# Side-chain swaps in a nanobody against a molybdopterin synthase subunit

The target was the molybdopterin synthase sulfur carrier subunit from unclassified Candidatus Bathyarchaeota.

Target sequence: MINVTVKFFTTLREITGTRERTIEIGEETMVEEVLDKLREEYGKAFEEYVYEKDGKQLSSGLQFLVDGRNIFTISGQKTKLSQNSVLAIIPPIEGGFTA

Starting nanobody, numbered sequentially: QVQLQESGGGLVQAGGSLRLSCAASGGTFKEFNAAWFRQAPGKAREFAAGIFGDDSRTDYEDSVKGRFTISRDNAKNTMYLQMNSLKPEDTAVYYCAALFEVYDDDGEIVDFQTYWGKGTQVTVSS

Here is the predicted structure of the unmutated complex.
């Protein structure tokens, strides 16, 4: 088991009620699996903010950083996490700007 | 304390080119999202071009694709918008916007915040 910290900002703080969350998850855990665990815990509000309408693709307006690196420069949702990794979910610049 | 300052606007004839600059002070551009927005007379401010996390992910409003290029020079702490083949409908005030990290007294990142420049006028005459 490894510990991963997820940092929330702005709207996600309202949805989750916290600035960060440390979770235990299996070795070789990917970002996708952490987000799935959070989706199960926080429900529809988390899903609608973090995922596109298909429930599979991540919202293009958000950035997802693992230890300060954008996951799309690594392996996207398949990016692997290590012990004490930090996943930061970064809010959009403005409601109208999306990638 | 972060400030963004646009420059490079002005009057140009249709078909001409301009390069806008957005210099940051009080903070450092990072691999975070940054963008140019524009507001034409009598219209709402609208997205024009964006650059994501790394320089390989860019996006453009359809009417500027192929004519505008967004770029970033982190060594100079400056973002650019190269505008070619300008048209009268590109006339607008252009704003830069970017996310910056917010730190607490212990040097820990506690938030991200969007900062906006004051805008620079671009006027394209026929």
């Amino acid at each position: 088991m490894i510990n991963v910290t997820v940092k929330f900002f702005t709207t996600l703080r309202e949805i989750t009620g916290t600035r960060e969350r440390t979770i235990e998850i299996g070795e070789e855990t990917m970002v996708e699996e952490v987000l799935d665990k959070l989706r199960e815990e926080y429900g529809k509000a988390f899903e609608e903010y973090v995922y596109e309408k298909d429930g599979k693709q991540l919202s293009s307006g958000l950035q997802f950083l693992v230890d300060g690196r954008n996951i799309f420069t690594i392996s996207g949702q398949k990016t692997k996490l290590s012990q004490n990794s930090v996943l930061a979910i970064i809010p959009p610049i403005e409601g109208g700007f999306t990638a | 304390q972060v400030q963004l300052q646009e420059s490079g606007g002005g009057l140009v004839q249709a078909g001409g080119s301009l390069r806008l600059s957005c210099a940051a002070s009080g903070g450092t551009f990072k691999e975070f999202n940054a963008a140019w927005f524009r507001q034409a007379p009598g219209k709402a401010r609208e997205f024009a071009a964006g650059i994501f996390g790394d320089d390989s992910r860019t996006d453009y409003e359809d009417s500027v694709k192929g004519r505008f290029t967004i770029s970033r020079d982190n060594a100079k702490n400056t973002m650019y918008l190269q505008m070619n083949s300008l048209k009268p409908e590109d006339t607008a005030v252009y704003y830069c916007a970017a996310l910056f990290e917010v730190y607490d007294d212990d040097g820990e990142i506690v938030d991200f915040q969007t900062y906006w420049g004051k805008g620079t006028q671009v006027t394209v005459s026929s």

All structures and binding effects here are model predictions, and experiments might show otherwise.

## 1. Val110

With aspartate in place of Val110 in CDR3, predicted recognition of the target improved over the starting design, which had no reliable binding mode. Asp110 formed a salt bridge with the target's Arg19, and its backbone hydrogen-bonded to target Arg13. A negative charge probably suited this basic patch better than valine's hydrocarbon. The mutant became the baseline.

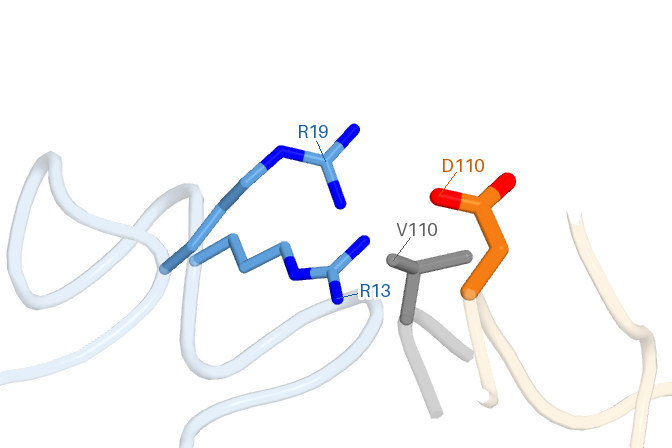
Aspartate in place of Val110 near target Arg13 and Arg19, with the old side chain gray, the new one orange and target residues blue. Only one of the repeated predictions is pictured each time, with dashes for its possible hydrogen bonds; the text goes by what most predictions agree on, which may be fewer bonds.

## 2. Leu99 and Phe112

When isoleucine in place of Leu99 and asparagine in place of Phe112 were modeled, the complex was greatly destabilized. In the baseline's CDR3, Leu99 had rested on target Pro91, and Phe112 had covered target Phe9, Ile90 and Pro91. The mutant had no dependable pose. Small, polar asparagine seemed ill suited to that hydrophobic surface, though isoleucine's different branching may also have mattered. Both swaps were dropped.

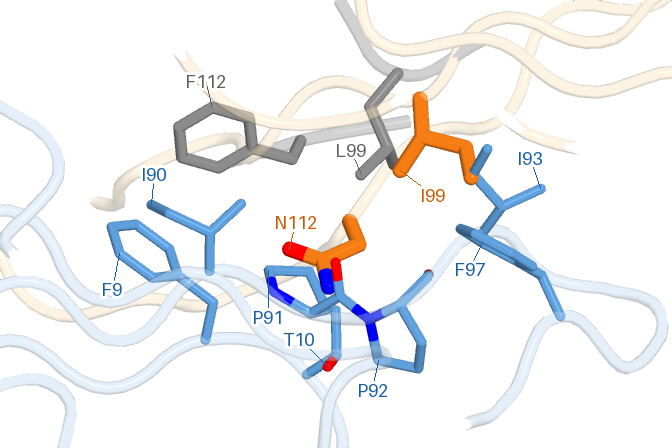
The Leu99 and Phe112 swaps laid onto the earlier pose, near target Phe9, Ile90 and Pro91.

## 3. Asn33 and Thr114

With alanine in place of Asn33 in CDR1 and serine in place of Thr114 in CDR3, the predicted interface was likely better than the baseline's. Ala33 still touched target Ile93 but gave up asparagine's contacts with Gln63 and Phe97. Ser114 kept the hydrogen bond to the target's Glu94 backbone and added packing on Ile93.

Elsewhere in the binder, the Phe32 backbone took over bonding to Gln63, Trp116 reached Ile93 and Glu94, and Phe52 left Phe97. Smaller side chains may have let this target loop settle closer. Both swaps were kept, their separate effects unknown.

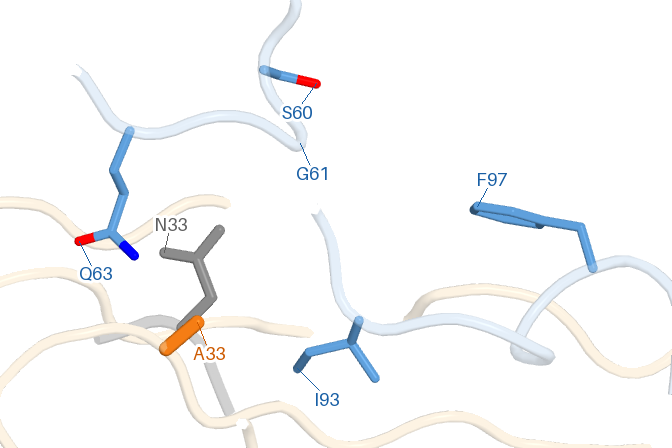
Alanine in place of Asn33, near target Gln63, Ile93 and Phe97.

## 4. Phe52

The mutant with tyrosine in place of Phe52 in CDR2 was predicted to bind about as well as the baseline. Both rings only grazed target Ser60 and Gln63, with tyrosine also brushing Gly61. The added hydroxyl found no steady partner, and the binder's Phe32 lost its bond to Gln63. Phenylalanine stayed.

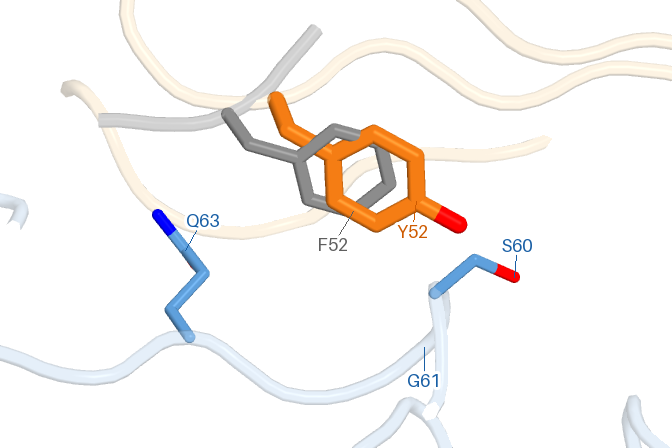
Tyrosine in place of Phe52, near target Ser60, Gly61 and Gln63.

## 5. Ser56

I'd call phenylalanine in place of Ser56 neutral for predicted binding. Neither residue made lasting contact from this CDR2 position, so the ring apparently had no target surface to cover. The baseline was unchanged.

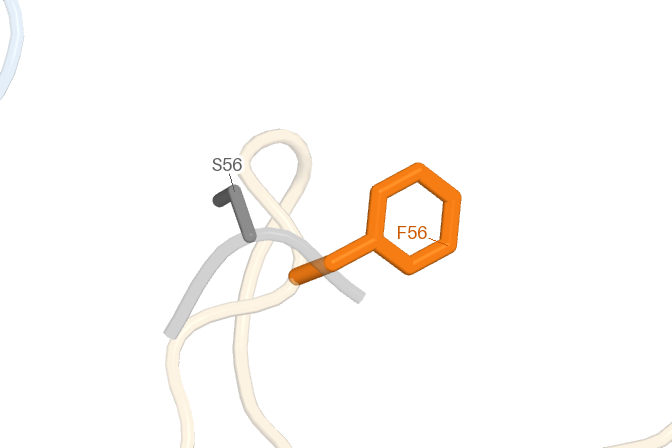
Phenylalanine in place of Ser56, with the old binder laid onto the new pose and no target residue close enough to draw.

## 6. Phe52

With lysine in place of Phe52, predicted recognition was better than in the baseline. Lys52 hydrogen-bonded to the target's Ser60 backbone and lay against Gln63. The binder's backbone bond to Gln63 also moved from Phe32 to Glu31. A flexible chain ending in a hydrogen-bond donor could presumably reach a carbonyl that neither rigid ring had engaged. This mutant became the baseline.

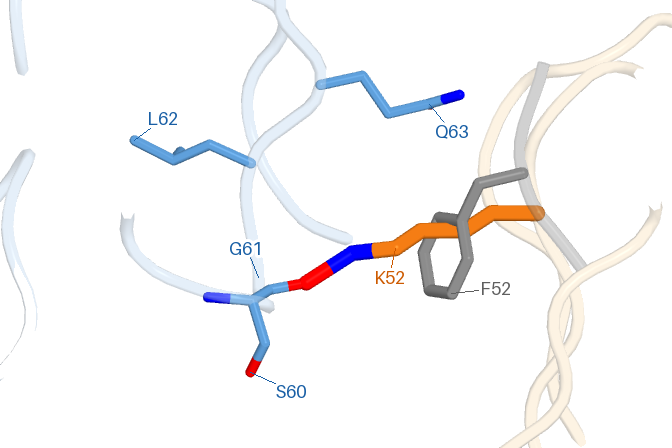
Lysine in place of Phe52, beside target Ser60, Gly61, Leu62 and Gln63.

## 7. Glu31 and Tyr103

Modeling leucine in place of both Glu31 in CDR1 and Tyr103 in CDR3 destabilized the complex. The backbone bond from position 31 to target Gln63 disappeared, while position 103 made no steady contact either way. Binder Phe32 and Ile109 gained packing on Gln63 and Phe9, respectively, but Ala33 left Ile93 and Leu99 left Pro91. These scattered changes suggested a shifted fit that could not be assigned to either swap. Neither was kept.

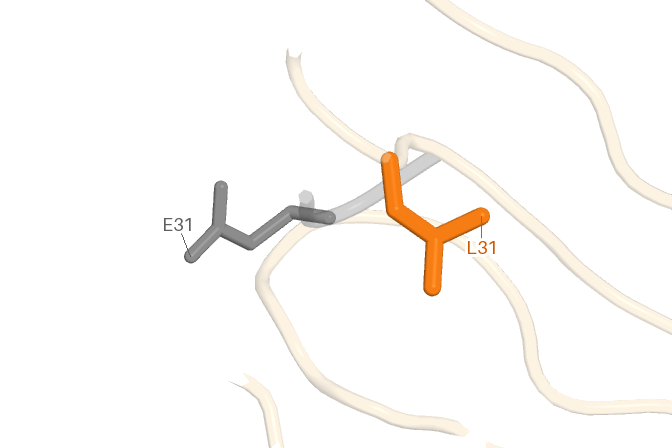
Leucine in place of Glu31, with the old binder laid onto the new pose and no target residue close enough to draw.

## 8. Asp54

With glycine in place of Asp54 in CDR2, the modeled interface was likely worse than the baseline's. Aspartate had only skimmed target Thr73, and glycine only skimmed Gln63 and Asn70, so direct contacts explained little. However, the binder's Lys52 stopped packing on Gln63, perhaps because glycine loosened the loop. Aspartate stayed.

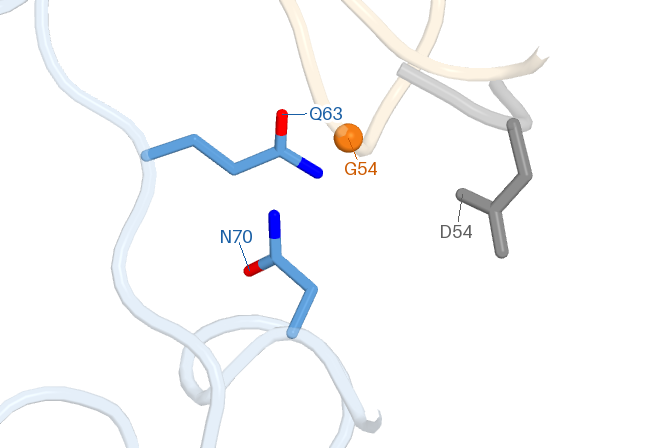
Glycine in place of Asp54 near target Gln63 and Asn70, with the old binder laid onto the new pose.

## 9. Lys52, Asp54 and Asp105

The mutant with phenylalanine in place of Lys52, glycine in place of Asp54 and serine in place of Asp105 was predicted to bind less well than the baseline. The hydrogen bond to target Ser60 went, as did binder Glu31's bond to Gln63. Neither Gly54 nor either residue at CDR3 position 105 held any contact. The result agreed with the earlier single swaps at 52 and 54, and the mutant was discarded.

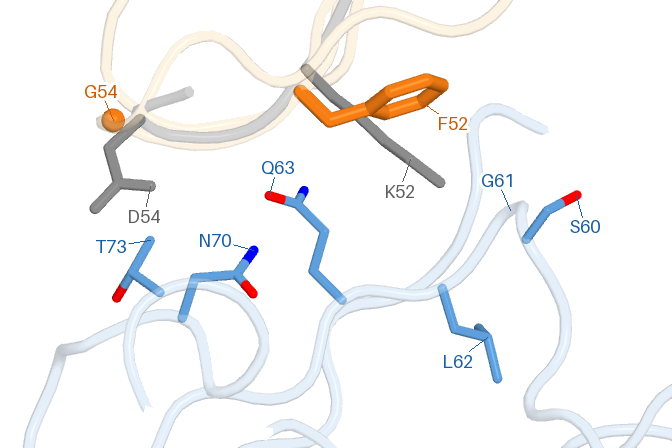
Phenylalanine in place of Lys52 and glycine in place of Asp54, near target Ser60, Gln63, Asn70 and Thr73.

## 10. Asp54

I'd call glutamine in place of Asp54 a heavy loser for predicted binding. Yet Gln54 hydrogen-bonded to the target's backbone at Gly68 and Asn70 and packed against Asn70, and binder Phe47, Gly53 and Asp59 gained contacts too. Only two losses appeared: binder Glu31 from Gln63 and Trp116 from Gly96. The longer side chain may have displaced the binder, but the contacts did not explain so large a setback. The baseline stood.

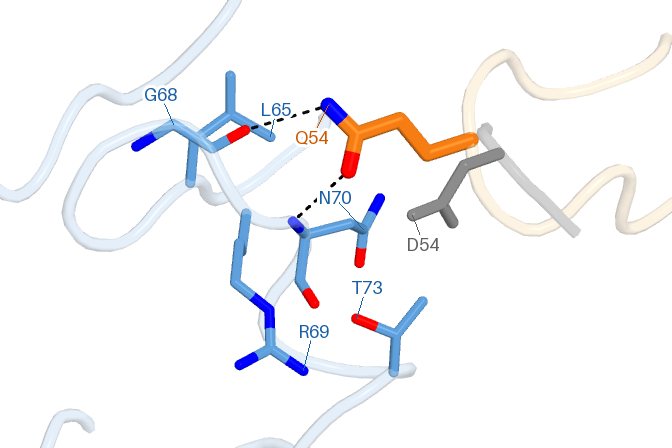
Glutamine in place of Asp54, near target Leu65, Gly68 and Asn70.

## 11. Gly53, Asp54 and Tyr103

With valine in place of Gly53, threonine in place of Asp54 and leucine in place of Tyr103, predicted recognition improved over the baseline. Thr54 hydrogen-bonded to target Gln63 and Asn70 and packed on Leu65 and Asn70. Its compact hydroxyl and methyl groups seemed to suit this partly polar, partly hydrophobic spot.

Binder Lys52 gained contact with Gly61 and Asp55 with Asn70, while the backbone bond to Gln63 returned from Glu31 to Phe32. Val53, like glycine, just brushed Gln63, and Leu103 stayed clear of the target. Threonine was the likeliest contributor, but was never tested alone. All three swaps were kept.

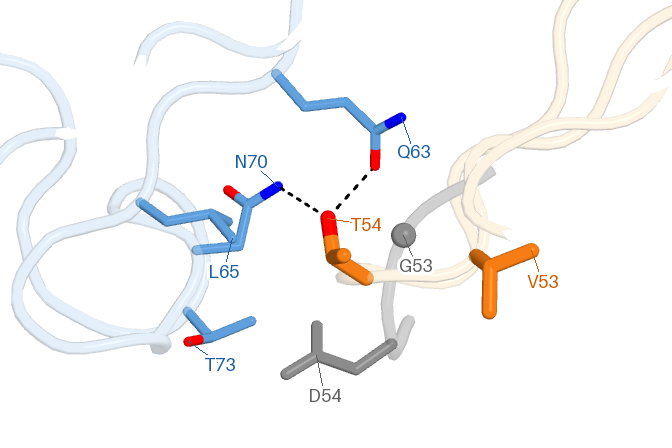
Valine in place of Gly53 and threonine in place of Asp54, near target Gln63, Leu65 and Asn70.

## 12. Asp55, Arg57 and Asp59

When histidine in place of Asp55, alanine in place of Arg57 and arginine in place of Asp59 were modeled in CDR2, the complex was strongly destabilized. Position 55 lost its packing on target Asn70, and alanine could not replace arginine's hydrogen bond to the Leu62 backbone. Binder Arg45, Lys52 and Ala97 also lost contacts. Arg59 made a salt bridge with target Glu94, which apparently could not compensate. The swaps were dropped.

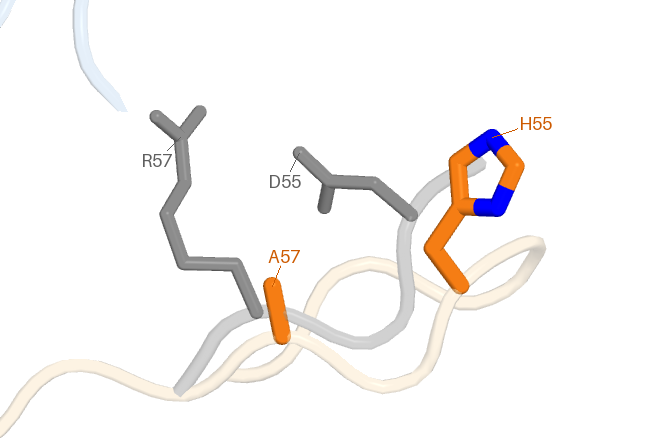
Histidine in place of Asp55 and alanine in place of Arg57, with the old binder laid onto the new pose and no target residue close enough to draw.

## 13. Ala97 and Ser114

With tyrosine in place of Ala97 and valine in place of Ser114, both in CDR3, the predicted interface was far worse than the baseline's. Ala97 had sat against target Ile93, and Ser114 had hydrogen-bonded to the Glu94 backbone. The mutant found no reliable pose. Tyrosine may have crowded a tight space, and valine lacked serine's hydroxyl, so either could have been responsible. Neither was kept.

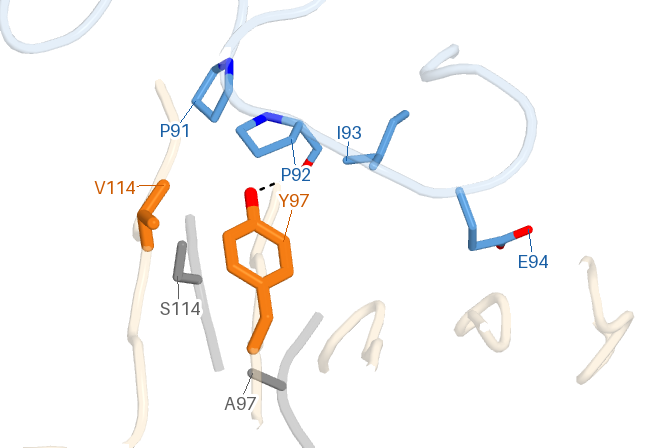
Tyrosine in place of Ala97 and valine in place of Ser114, near target Ile93 and Glu94.

## 14. Lys52, Thr54 and Ile109

The mutant with tyrosine in place of Lys52, glycine in place of Thr54 and valine in place of Ile109 probably bound worse than the baseline, according to the prediction. Tyr52 still packed on target Gln63 but lost Ser60 and Gly61, and Gly54 retained none of threonine's contacts. Binder Phe32 traded its Gln63 bond for packing on Leu65, while Ala33 and Asp55 lost contacts. In CDR3, Val109 still touched target Phe9, which pointed toward CDR2 as the cause. The baseline stood.

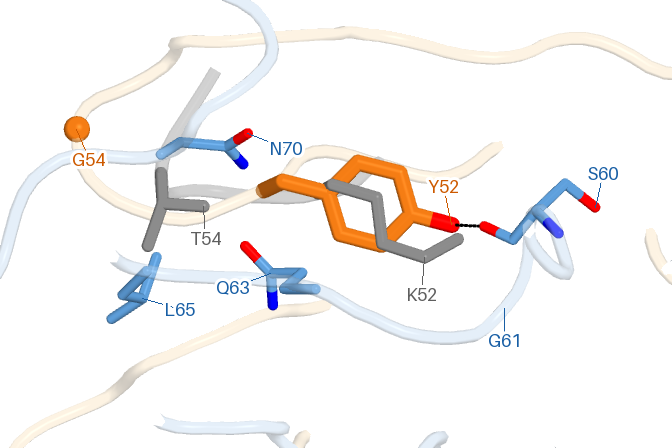
Tyrosine in place of Lys52 and glycine in place of Thr54, near target Ser60, Gln63, Leu65 and Asn70.

## 15. Lys30

I'd call arginine in place of Lys30 neutral for predicted binding. The swap conserved the positive charge at a CDR1 position where neither side chain steadily touched the target. Lysine stayed.

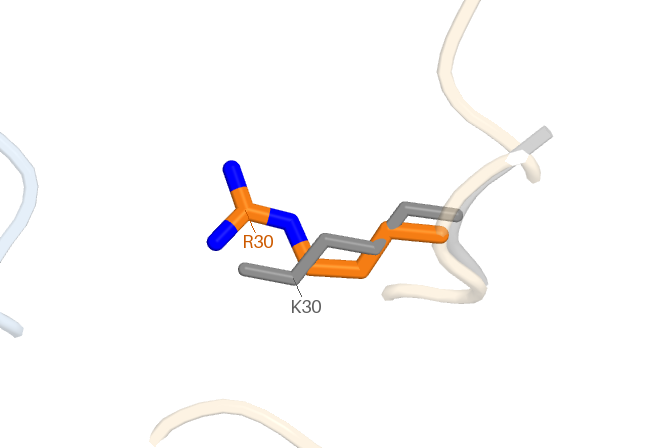
Arginine in place of Lys30, with no target residue close enough to draw.

## 16. Ile109

With valine in place of Ile109, predicted recognition about equaled the baseline's. Both branched hydrophobic side chains rested on target Phe9, so isoleucine's extra carbon seemed dispensable. This further implicated the CDR2 swaps in mutant 14. Isoleucine stayed.

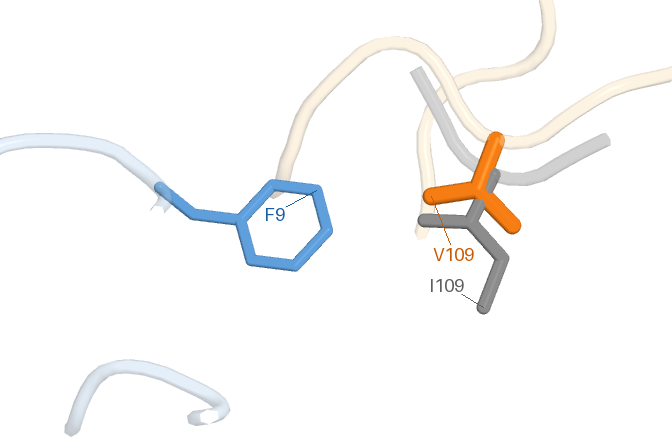
Valine in place of Ile109, beside target Phe9.

## The final design

Mutant 11 was the best overall, with a confidently modeled interface and far better predicted binding than the start. It carried seven swapped residues: Ala33, Lys52, Val53, Thr54, Leu103, Asp110 and Ser114.

Final sequence: QVQLQESGGGLVQAGGSLRLSCAASGGTFKEFAAAWFRQAPGKAREFAAGIKVTDSRTDYEDSVKGRFTISRDNAKNTMYLQMNSLKPEDTAVYYCAALFEVLDDDGEIDDFQSYWGKGTQVTVSS

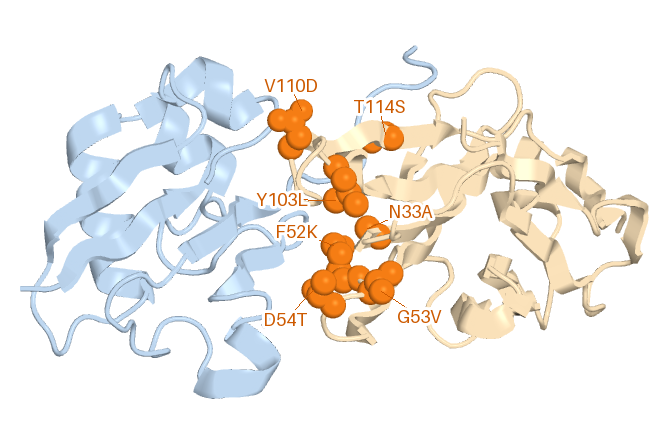
The whole final complex, with the target pale blue, the binder pale orange and side chains that differ from the start as orange spheres.

## What the target wants from a binder

The predictions favored acidic and hydrophobic side chains together in CDR3. Binder Asp110 and Asp111 paired with target Arg19 and Arg13, respectively. Leu99 and Phe112 covered the target's Phe9, Ile90 and Pro91 patch, and either isoleucine or valine served at 109.

Along target Ile93 to Phe97, the favored arrangement had small binder residues at 33, 97 and 114, with a hydroxyl at 114. Framework Trp116 and Arg45 flanked this loop and hydrogen-bonded to its backbone.

Around target Ser60 to Asn70, the predictions favored hydrogen-bonding side chains of suitable reach in CDR2: lysine at 52, compact threonine at 54 and arginine at 57, with Asp55 alongside.

They disfavored aromatic rings at 52 and glycine or glutamine at 54. Combinations that removed Phe112, removed Arg57, or put bulk at 97 while removing the hydroxyl at 114 fared far worse. Swaps at the noncontacting positions 30 and 56 brought no predicted benefit, and new hydrogen bonds or salt bridges did not guarantee one.